The antibody Fv studied here covers a largely helical surface of the DNA-binding protein VF_0530, where lysines and an arginine lie beside aromatic side chains and an asparagine-rich loop. The starting design also reaches the target's C-terminal tail. All structures and binding outcomes below come from prediction, and none has been measured.

Target sequence: MSNQELFSNNPLQGVKLEQVVEELVEQYGWELLHAYLQLNCFKNNPDIKSAVKFLRKTQWAQEKVDNFYLYRLKNLPKPDDVQYELPPRDRVIPEDHKPGEPCELSFSDAKRIMEKKETKQRARARKQRSNASNPWGN

Starting design: VH: EVQLQESGPSLVKPSQTLSLTCSVTGDSSNINVWNWIRKFPGNKLEYMGYILRNGDTSYSPSLKSRISITRDTSKNQHYLQLNSVTSEDTATYYCASIIYLETYQLDYWGQGTTLTVSS VL: DIVMTQSHKFMSTSVGHRVSITCKASQDVANMLAWYQQKPGQSPKLLIYWITDRYTGVPDRFTGSGSGTDFTLTISNVQSEDLADYFCQQDSVDPDTFGGGTKLEIK

Folding the sequences together gives this model.
Amino acid sequence: MSNQELFSNNPLQGVKLEQVVEELVEQYGWELLHAYLQLNCFKNNPDIKSAVKFLRKTQWAQEKVDNFYLYRLKNLPKPDDVQYELPPRDRVIPEDHKPGEPCELSFSDAKRIMEKKETKQRARARKQRSNASNPWGN
Amino acid sequence: EVQLQESGPSLVKPSQTLSLTCSVTGDSSNINVWNWIRKFPGNKLEYMGYILRNGDTSYSPSLKSRISITRDTSKNQHYLQLNSVTSEDTATYYCASIIYLETYQLDYWGQGTTLTVSS
Amino acid sequence: DIVMTQSHKFMSTSVGHRVSITCKASQDVANMLAWYQQKPGQSPKLLIYWITDRYTGVPDRFTGSGSGTDFTLTISNVQSEDLADYFCQQDSVDPDTFGGGTKLEIK
């Protein structure tokens, strides 16, 4: 089965990263996207081209953005455990999972989610620092 | 610990092809972009290009006709090839990557390798 | 290509003083501005990213500021170990480009 047939129900199929970012920014705006995604490319004088360039270089950030596109903008049902472990662009979306209206987002909900994520991210950052040398000696 | 190390010849003749290797040791699972930068004798830095984990490349326009960046994922190596070199390609060559997720910039560099183009 | 201009190739100061190194971009580089420090015989080290954020372990006497096209790296309470070349870099639009560098000398 060709990739085109296998991924034909995935809304990311054939959609360039620039278009993903453009659609997200049009729907939610830079400030709300930053509140949910916590990506510096969306804060302080952002623009589409620089954000896309950054995301192409930073796979984990690109996957966060692609994931947001699928499950917040397109409002797809959550993936099963097998598909969840794959990058969003590699997921096979069931035929009965159809795009819905974009999720409504709020700044207050983003703050609540951010507080939970800060605890997780501090633990992950400490692990990364312990596993890699820092040229500044930390 | 993650380490980047450039290797290759220190001398190449004009019109030949320069070939350099960047070897990555340690846990490289978080590296998604591999870059080449060079520093000329006059202390000017030039960004040469990069290769992404998915194989996509981007090259400086001034080098695009002569440069190729490739990688071998099984060996944890990536390679710089620069064709038709001249004495103006004499420089210290660095490989660099993004290692700490929160920086999004070239936060880790190899030691550099100096290459002279001379007849 | 975006041209990054550091107007002073050399700057001289004394320990404990404050120095500001400037960088000007030929067009708006959004928030994609970094500073690197390179000591003699060493590779460049990331110092500041996203205009103002210090890389982990960088002393807080190093501060970045600016927006759009005009950027400044300020070193307060200069120490003898700050003797180095300092480069700005934009990563907004390919290709990445660096400033010409500013060598900081300590009297």
């Amino acid at each position: 089965m060709s990739n085109q047939e296998l991924f034909s129900n995935n809304p990311l199929q054939g959609v360039k990263l620039e278009q993903v970012v453009e659609e997200l920014v049009e729907q939610y705006g830079w400030e709300l996207l930053h509140a949910y995604l916590q990506l510096n490319c969306f804060k302080n004088n952002p623009d589409i081209k620089s954000a896309v360039k950054f995301l192409r270089k930073t796979q984990w950030a690109q996957e966060k953005v692609d994931n947001f596109y699928l499950y917040r903008l397109k409002n797809l049902p959550k993936p099963d455990d097998v598909q969840y472990e794959l990058p969003p662009r590699d997921r096979v979306i069931p035929e009965d999972h159809k795009p819905g209206e974009p999720c409504e987002l709020s700044f207050s909900d983003a703050k609540r989610i951010m507080e939970k994520k800060e605890t997780k991210q501090r633990a992950r950052a400490r692990k990364q620092r312990s596993n890699a040398s820092n040229p500044w000696g930390n | 610990e993650v380490q980047l190390q450039e290797s290759g010849p220190s001398l190449v003749k004009p019109s030949q092809t320069l070939s350099l290797t960047c070897s990555v040791t340690g846990d490289s699972s978080n590296i998604n972009v591999w870059n080449w930068i060079r520093k000329f004798p006059g202390n000017k830095l030039e960004y040469m290009g990069y290769i992404l984990r998915n194989g996509d490349t981007s090259y400086s326009p001034s080098l695009k006709s002569r440069i190729s960046i490739t990688r071998d994922t099984s060996k944890n190596q990536h390679y710089l090839q620069l064709n038709s070199v001249t004495s103006e390609d004499t420089a210290t060559y660095y490989c660099a990557s993004i290692i700490y997720l929160e920086t999004y910039q070239l936060d880790y560099w190899g030691q550099g390798t100096t290459l002279t183009v001379s007849s | 290509d975006i041209v990054m201009t550091q107007s002073h190739k050399f700057m001289s100061t004394s320990v404990g003083h404050r120095v500001s190194i400037t960088c000007k971009a030929s067009q708006d580089v959004a928030n994609m501005l970094a500073w690197y420090q390179q000591k003699p015989g060493q590779s460049p080290k990331l110092l500041i990213y996203w205009i103002t954020d210090r890389y982990t372990g960088v002393p807080d006497r190093f501060t970045g500021s600016g927006s759009g096209t005009d950027f400044t790296l300020t070193i307060s309470n200069v120490q003898s170990e700050d003797l180095a070349d300092y480069f700005c870099q934009q990563d907004s639009v390919d290709p990445d480009t660096f400033g010409g560098g500013t060598k900081l000398e300590i009297k």

Binder residues are labelled HC (heavy chain) or LC (light chain) and numbered sequentially along each chain; unlabelled residues belong to the target. Each mutant is compared with the parent sequence, the best design up to that point.

## Mutant 1

HC N32Q lengthens a CDR-H1 amide that rests against Gln59. Predicted binding is impaired, and the parent sequence stays. The mutant cannot be placed reliably on the target, but since the amide is conserved, the extra length is the likely problem.

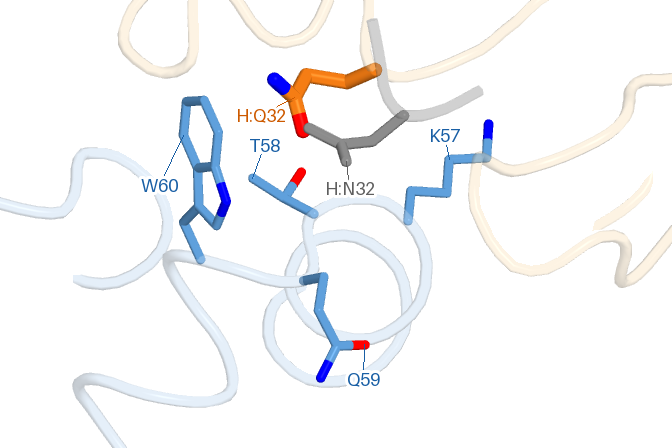
HC N32Q near Lys57, Thr58, Gln59 and Trp60, with the old side chain gray, the new one orange and target residues blue. Each close-up shows one of several predicted models, with close polar atoms joined by dashes; the text counts only contacts that most of the models share.

## Mutant 2

HC Y50F removes the hydroxyl from a ring lying against Lys57, while LC W50Y shrinks a ring touching Asn40, Cys41 and Phe54. The pair appears detrimental to predicted binding and is dropped. No dependable complex emerges, and either the missing hydroxyl or the smaller aromatic surface could be responsible.

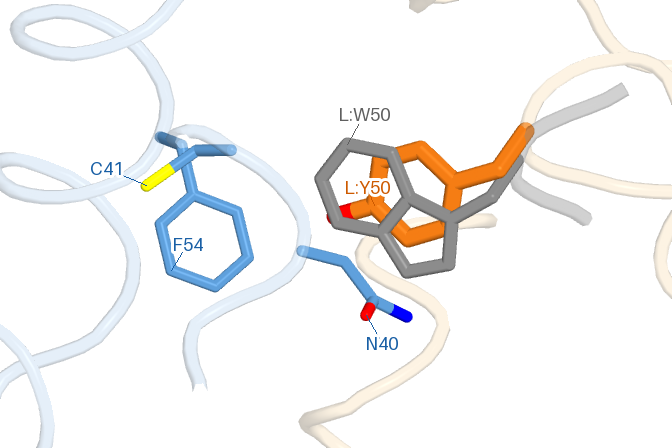
LC W50Y beside Asn40, Cys41 and Phe54.

## Mutant 3

LC D28L, T56W and S92W put larger hydrophobic groups in each light-chain CDR. LC Asp28 hydrogen-bonds to Asn45, the LC Thr56 backbone bonds to Asn134, and LC Ser92 grazes Asp47, Ser50 and Lys53. Relative to the parent sequence, the set lowers predicted affinity and is discarded. The binding geometry is uncertain, though bulky groups plausibly fit these polar surroundings poorly.

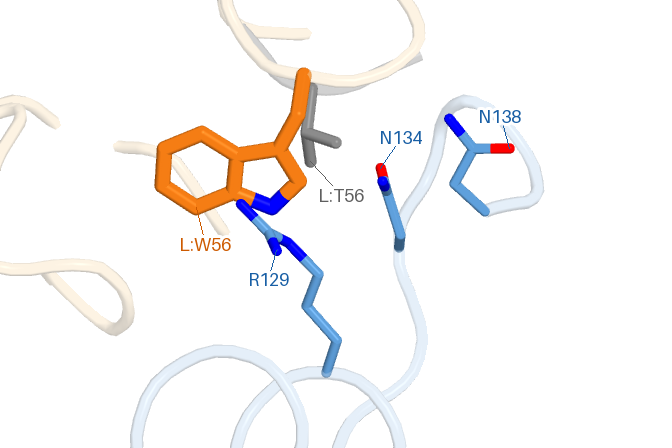
LC T56W, laid onto the parent's pose, near Arg129, Asn134 and Asn138.

## Mutant 4

HC L101Y and Y108W enlarge CDR-H3 residues, the first touching Trp60 and Gln128, the second Pro135. LC D94T removes a carboxylate paired with Lys53. Modelled binding is impaired, so none is kept. Losing the salt bridge or crowding CDR-H3 could account for this, but no trustworthy structure distinguishes the two.

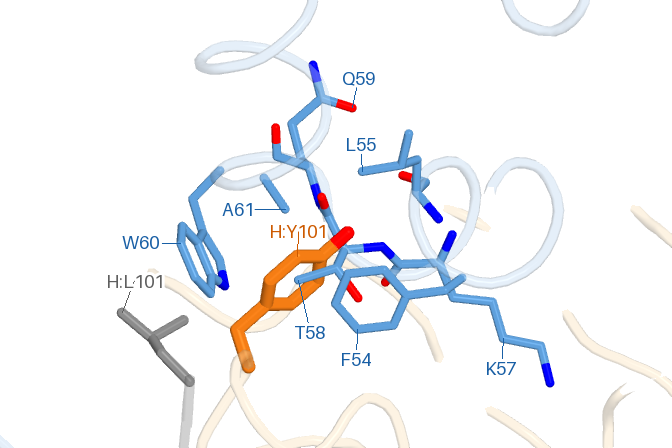
HC L101Y, laid onto the parent's pose, near Phe54, Lys57, Thr58 and Trp60.

## Mutant 5

HC Y108F alters the ring against Pro135. LC N31K replaces an amide bonded to the backbone of Asn40, Lys43 and Asn44, and LC D96F replaces an acid paired with Lys53 and Lys57. The combination appears detrimental to computed binding and is rejected. Its contacts are unresolved, but it probably sacrifices both hydrogen bonding and charge pairing.

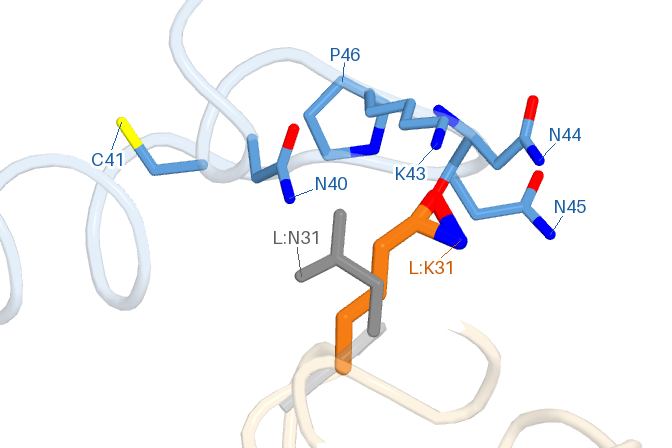
LC N31K beside Asn40, Cys41 and the loop from Lys43 to Pro46.

## Mutant 6

LC D28S shortens and neutralizes the CDR-L1 residue bonded to Asn45. It keeps predicted affinity near baseline, and the parent sequence is retained. The serine finds no lasting partner, and hydrogen bonds from LC Asn31 to the Asn44 backbone and from LC Asp53 to Asn40 also disappear. These bonds therefore seem to contribute little, perhaps because water can replace them.

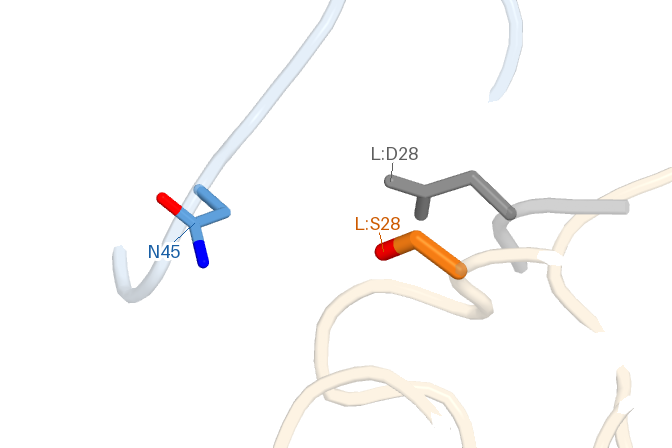
LC D28S beside Asn45.

## Mutant 7

LC M32T shortens a side chain lying against Cys41, Ser50 and Phe54, and LC W50Y again reduces the ring over Asn40, Cys41 and Phe54. Predicted binding is impaired, and both are set aside. The model settles on no clear arrangement, but thinner cover over Cys41 and Phe54 is a reasonable explanation. Both mutants containing LC W50Y fare worse, although neither isolates it.

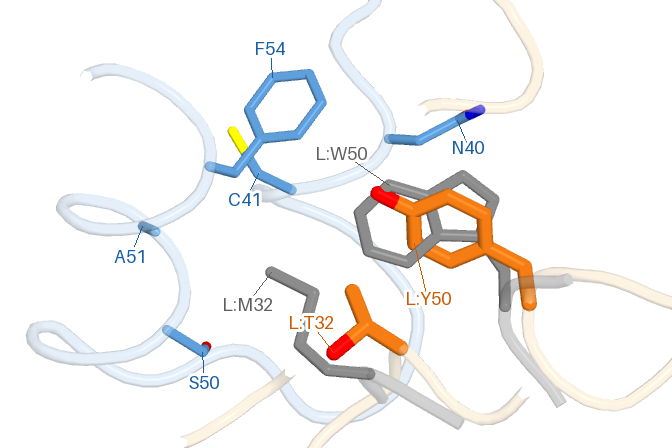
LC W50Y and M32T around Asn40, Cys41, Ser50 and Phe54.

## Mutant 8

LC D96N converts the CDR-L3 acid bridging Lys53 and Lys57 into an amide. It appears detrimental to modelled binding and is not adopted. Although the complex is poorly defined, asparagine is so close to aspartate in shape that lost charge is the likely cause. Mutant 5, with phenylalanine here, is consistent with that reading.

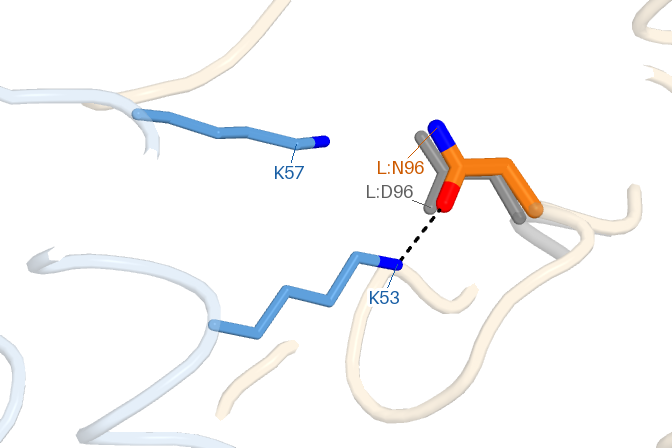
LC D96N beside Lys53 and Lys57.

## Mutant 9

LC A30G removes a methyl group that brushes Asn45, Asp47 and Ser50, while LC S92T adds one to a residue skimming Asp47, Ser50 and Lys53. Together they lower expected affinity, leaving the parent sequence in place. No reliable structure results, and such faint original contacts do not explain the loss.

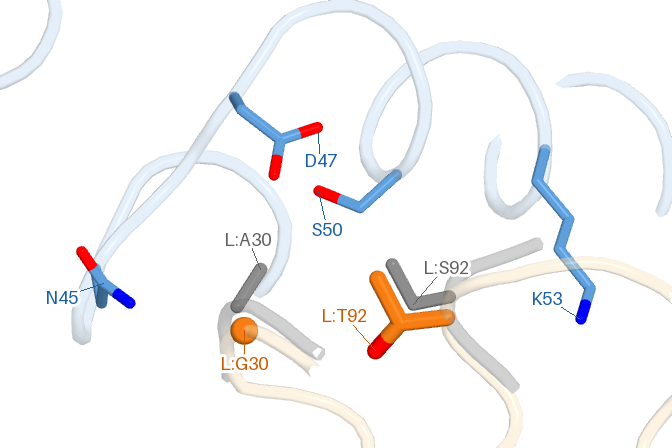
LC S92T and A30G near Asn45, Asp47, Ser50 and Lys53.

## Mutant 10

HC E102N neutralizes a CDR-H3 residue with no stable target contact. LC D91A removes a CDR-L3 carboxylate that forms salt bridges with Lys53 and Lys57. Predicted binding is greatly improved, and this mutant becomes the parent sequence.

LC Ala91 keeps the backbone hydrogen bond to Lys53, and HC Asn102 just reaches Trp60. HC Asn32 and HC Tyr104 shift onto Lys57 from Gln59 and Trp60 respectively, the asparagine also bonding to its backbone, while LC Asn31 loses its bond to the Asn44 backbone. With LC Asp94 and LC Asp96 nearby, the removed aspartate may have cost more in repulsion and desolvation than its salt bridges repaid. Neither substitution is tested alone, however.

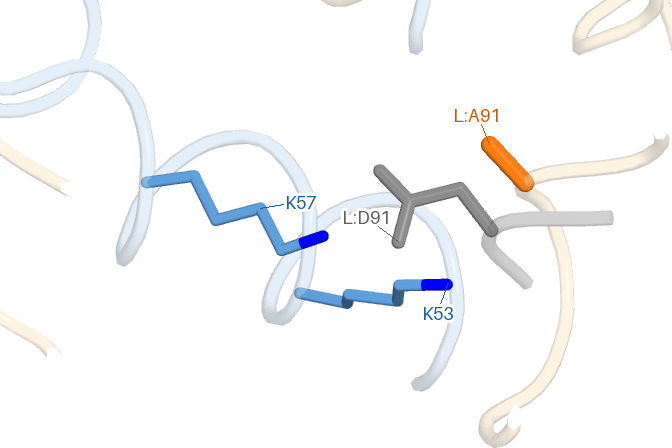
LC D91A beside Lys53 and Lys57.

## Mutant 11

HC L52I moves the branch point of a CDR-H2 side chain nestled against Arg56 and Lys57. It appears strongly detrimental to predicted binding, so leucine stays. The mutant has no well-defined docking position. Since size and hydrophobicity hardly change, branching closer to the backbone probably spoils the fit or the loop's shape.

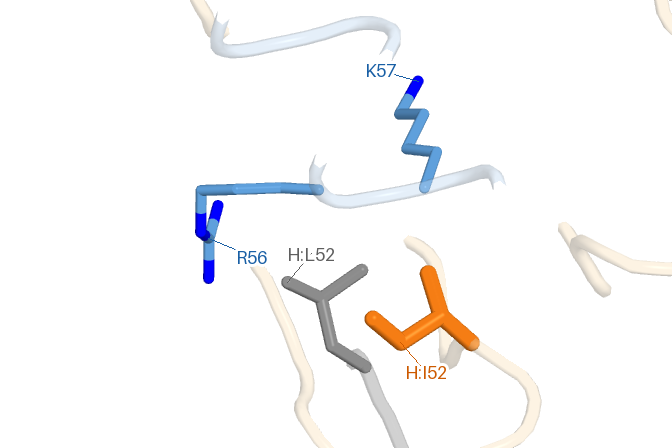
HC L52I beside Arg56 and Lys57.

## Mutant 12

LC D28K reverses the charge of the residue bonded to Asn45, LC Y55W enlarges a ring against Asn134, Pro135 and Trp136, and LC D94S removes an acid paired with Lys53. Against the parent sequence, they sharply lower computed affinity and are discarded. The new contacts cannot be assigned, but the lost salt bridge is a suspect shared with mutant 4.

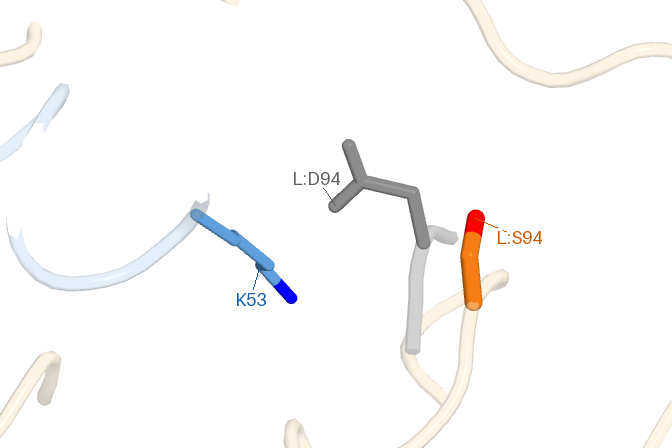
LC D94S, laid onto the parent's pose, beside Lys53.

## Mutant 13

HC V33E puts an acid where valine lightly touches Lys57. LC N31Q lengthens an amide bonded to Asn44 and the Asn40 backbone. Modelled binding is severely impaired, and neither is retained. No convincing complex forms in the model. Glutamine may overshoot its partners, or glutamate may shed water without pairing well with the lysine.

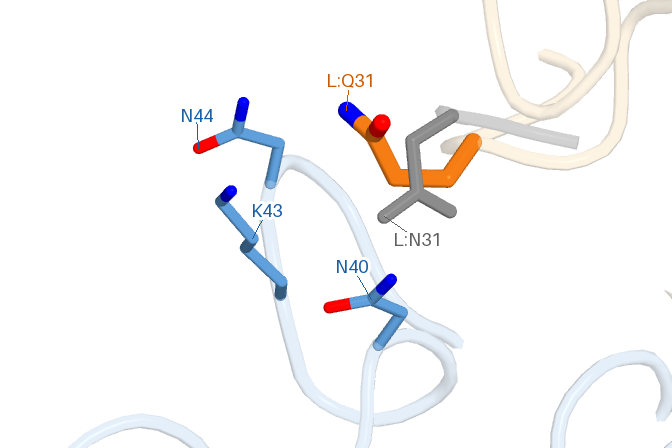
LC N31Q beside Asn40, Lys43 and Asn44.

## Mutant 14

LC A30G trims a residue now grazing Asn44 and Asn45, and LC D94N neutralizes a salt-bridge partner of Lys53. The pair appears highly detrimental to predicted binding and is dropped. With the structure uncertain, lost charge and a looser CDR-L1 backbone are both plausible causes.

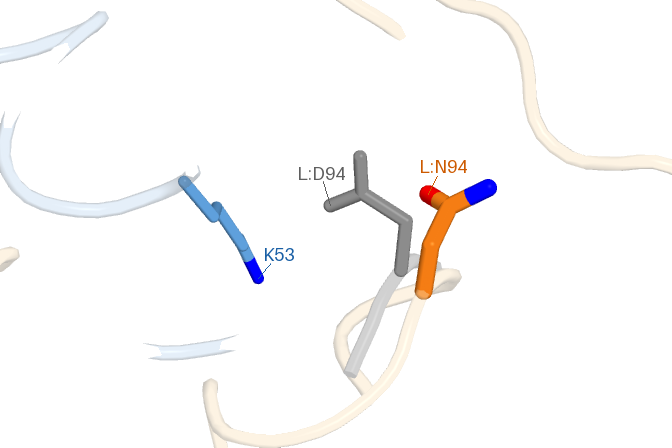
LC D94N, laid onto the parent's pose, beside Lys53.

## Mutant 15

HC L101K places a long, charged side chain where a CDR-H3 leucine lies against Trp60. It raises predicted affinity and enters the parent sequence. Lysine maintains the Trp60 contact, while HC Asn32 loses its hold on Lys57. These contacts do not explain the gain, although lysine can lay its methylenes on a ring while keeping its charged tip in water.

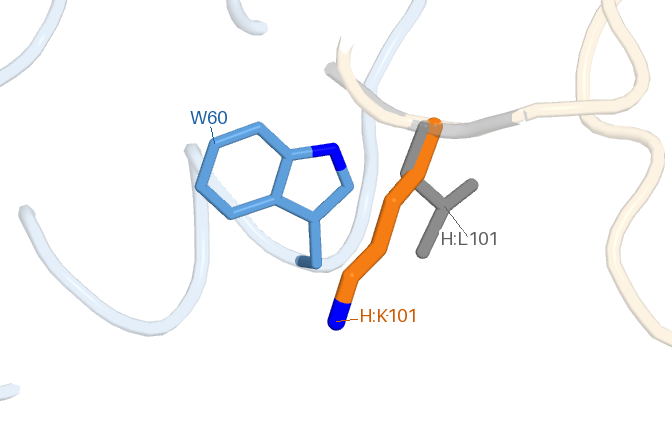
HC L101K beside Trp60.

## Mutant 16

HC N102E restores the original glutamate and HC T103K adds a neighbouring lysine, both at positions currently without a stable target contact. LC A30P replaces the alanine grazing Asn44 and Asn45. Predicted binding is improved, and all three are carried forward.

HC Glu102 now rests on Trp60 and forms salt bridges with Lys64 and Lys117, while HC Lys103 only brushes Glu118 and Gln121. LC Pro30 touches Ser50 and makes a backbone-to-backbone hydrogen bond with Asn45. HC Tyr100 takes over Phe54 and Lys57 from HC Tyr104, HC Lys101 leaves Trp60, and HC Asn32 regains its bond to the Lys57 backbone. A repositioned CDR-H3 and a stiffer CDR-L1 may both help, but their shares cannot be separated.

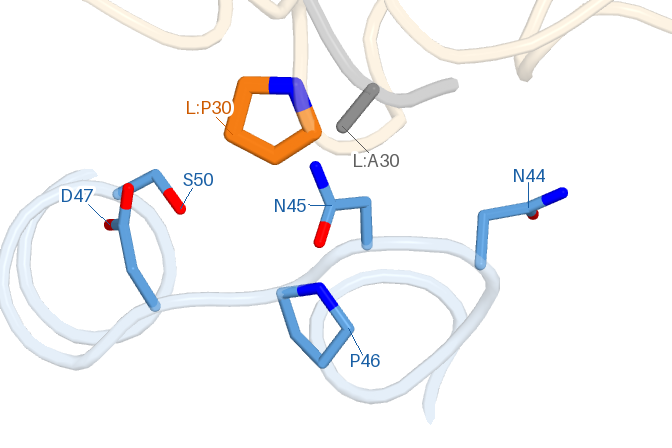
LC A30P beside Ser50 and the loop from Asn44 to Asp47.

## What the target favors

Mutant 16 is the best design overall, with a confidently modelled interface and far better predicted binding than the start. Its net substitutions are HC L101K, HC T103K, LC A30P and LC D91A.

Final design: VH: EVQLQESGPSLVKPSQTLSLTCSVTGDSSNINVWNWIRKFPGNKLEYMGYILRNGDTSYSPSLKSRISITRDTSKNQHYLQLNSVTSEDTATYYCASIIYKEKYQLDYWGQGTTLTVSS VL: DIVMTQSHKFMSTSVGHRVSITCKASQDVPNMLAWYQQKPGQSPKLLIYWITDRYTGVPDRFTGSGSGTDFTLTISNVQSEDLADYFCQQASVDPDTFGGGTKLEIK

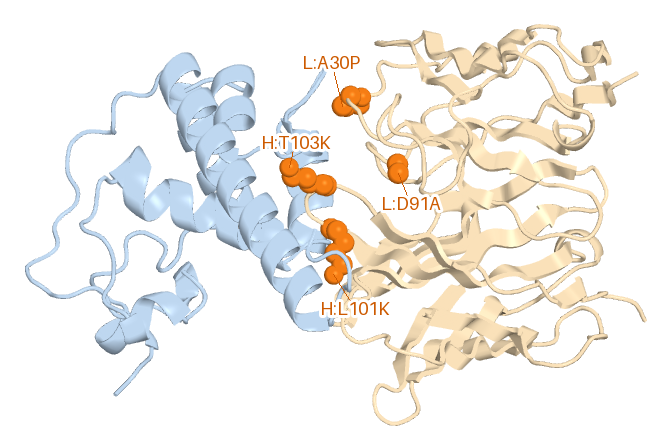
The final complex, with the target pale blue, the binder pale orange and side chains that differ from the start as orange spheres.

The predictions favor selectively placed acids against the target's basic residues: LC Asp94 and LC Asp96 at Lys53, HC Asp56 at Arg56, and HC Glu102 at Lys64 and Lys117. More acid is not always better, since the leading designs carry a small, neutral residue at LC position 91. Lysine is preferred to leucine at HC position 101.

They also favor aromatic and aliphatic cover, with LC Trp50, LC Met32 and HC Tyr100 on Phe54, and HC Val33, HC Tyr50 and HC Leu52 along Lys57. Short amides, HC Asn32 and LC Asn31, bond to the target backbone, and the rigid LC Pro30 sits by Asn45. The hydrogen bond from LC Asp28 seems dispensable, and the final interface does without the C-terminal tail.

The clearest changes to avoid, each tested alone, are lengthening HC Asn32, moving the branch of HC Leu52 and neutralizing LC Asp96. On the weaker evidence of combined substitutions, the predictions also disfavor neutralizing LC Asp94, shrinking LC Trp50, lengthening LC Asn31 and placing glycine at LC position 30.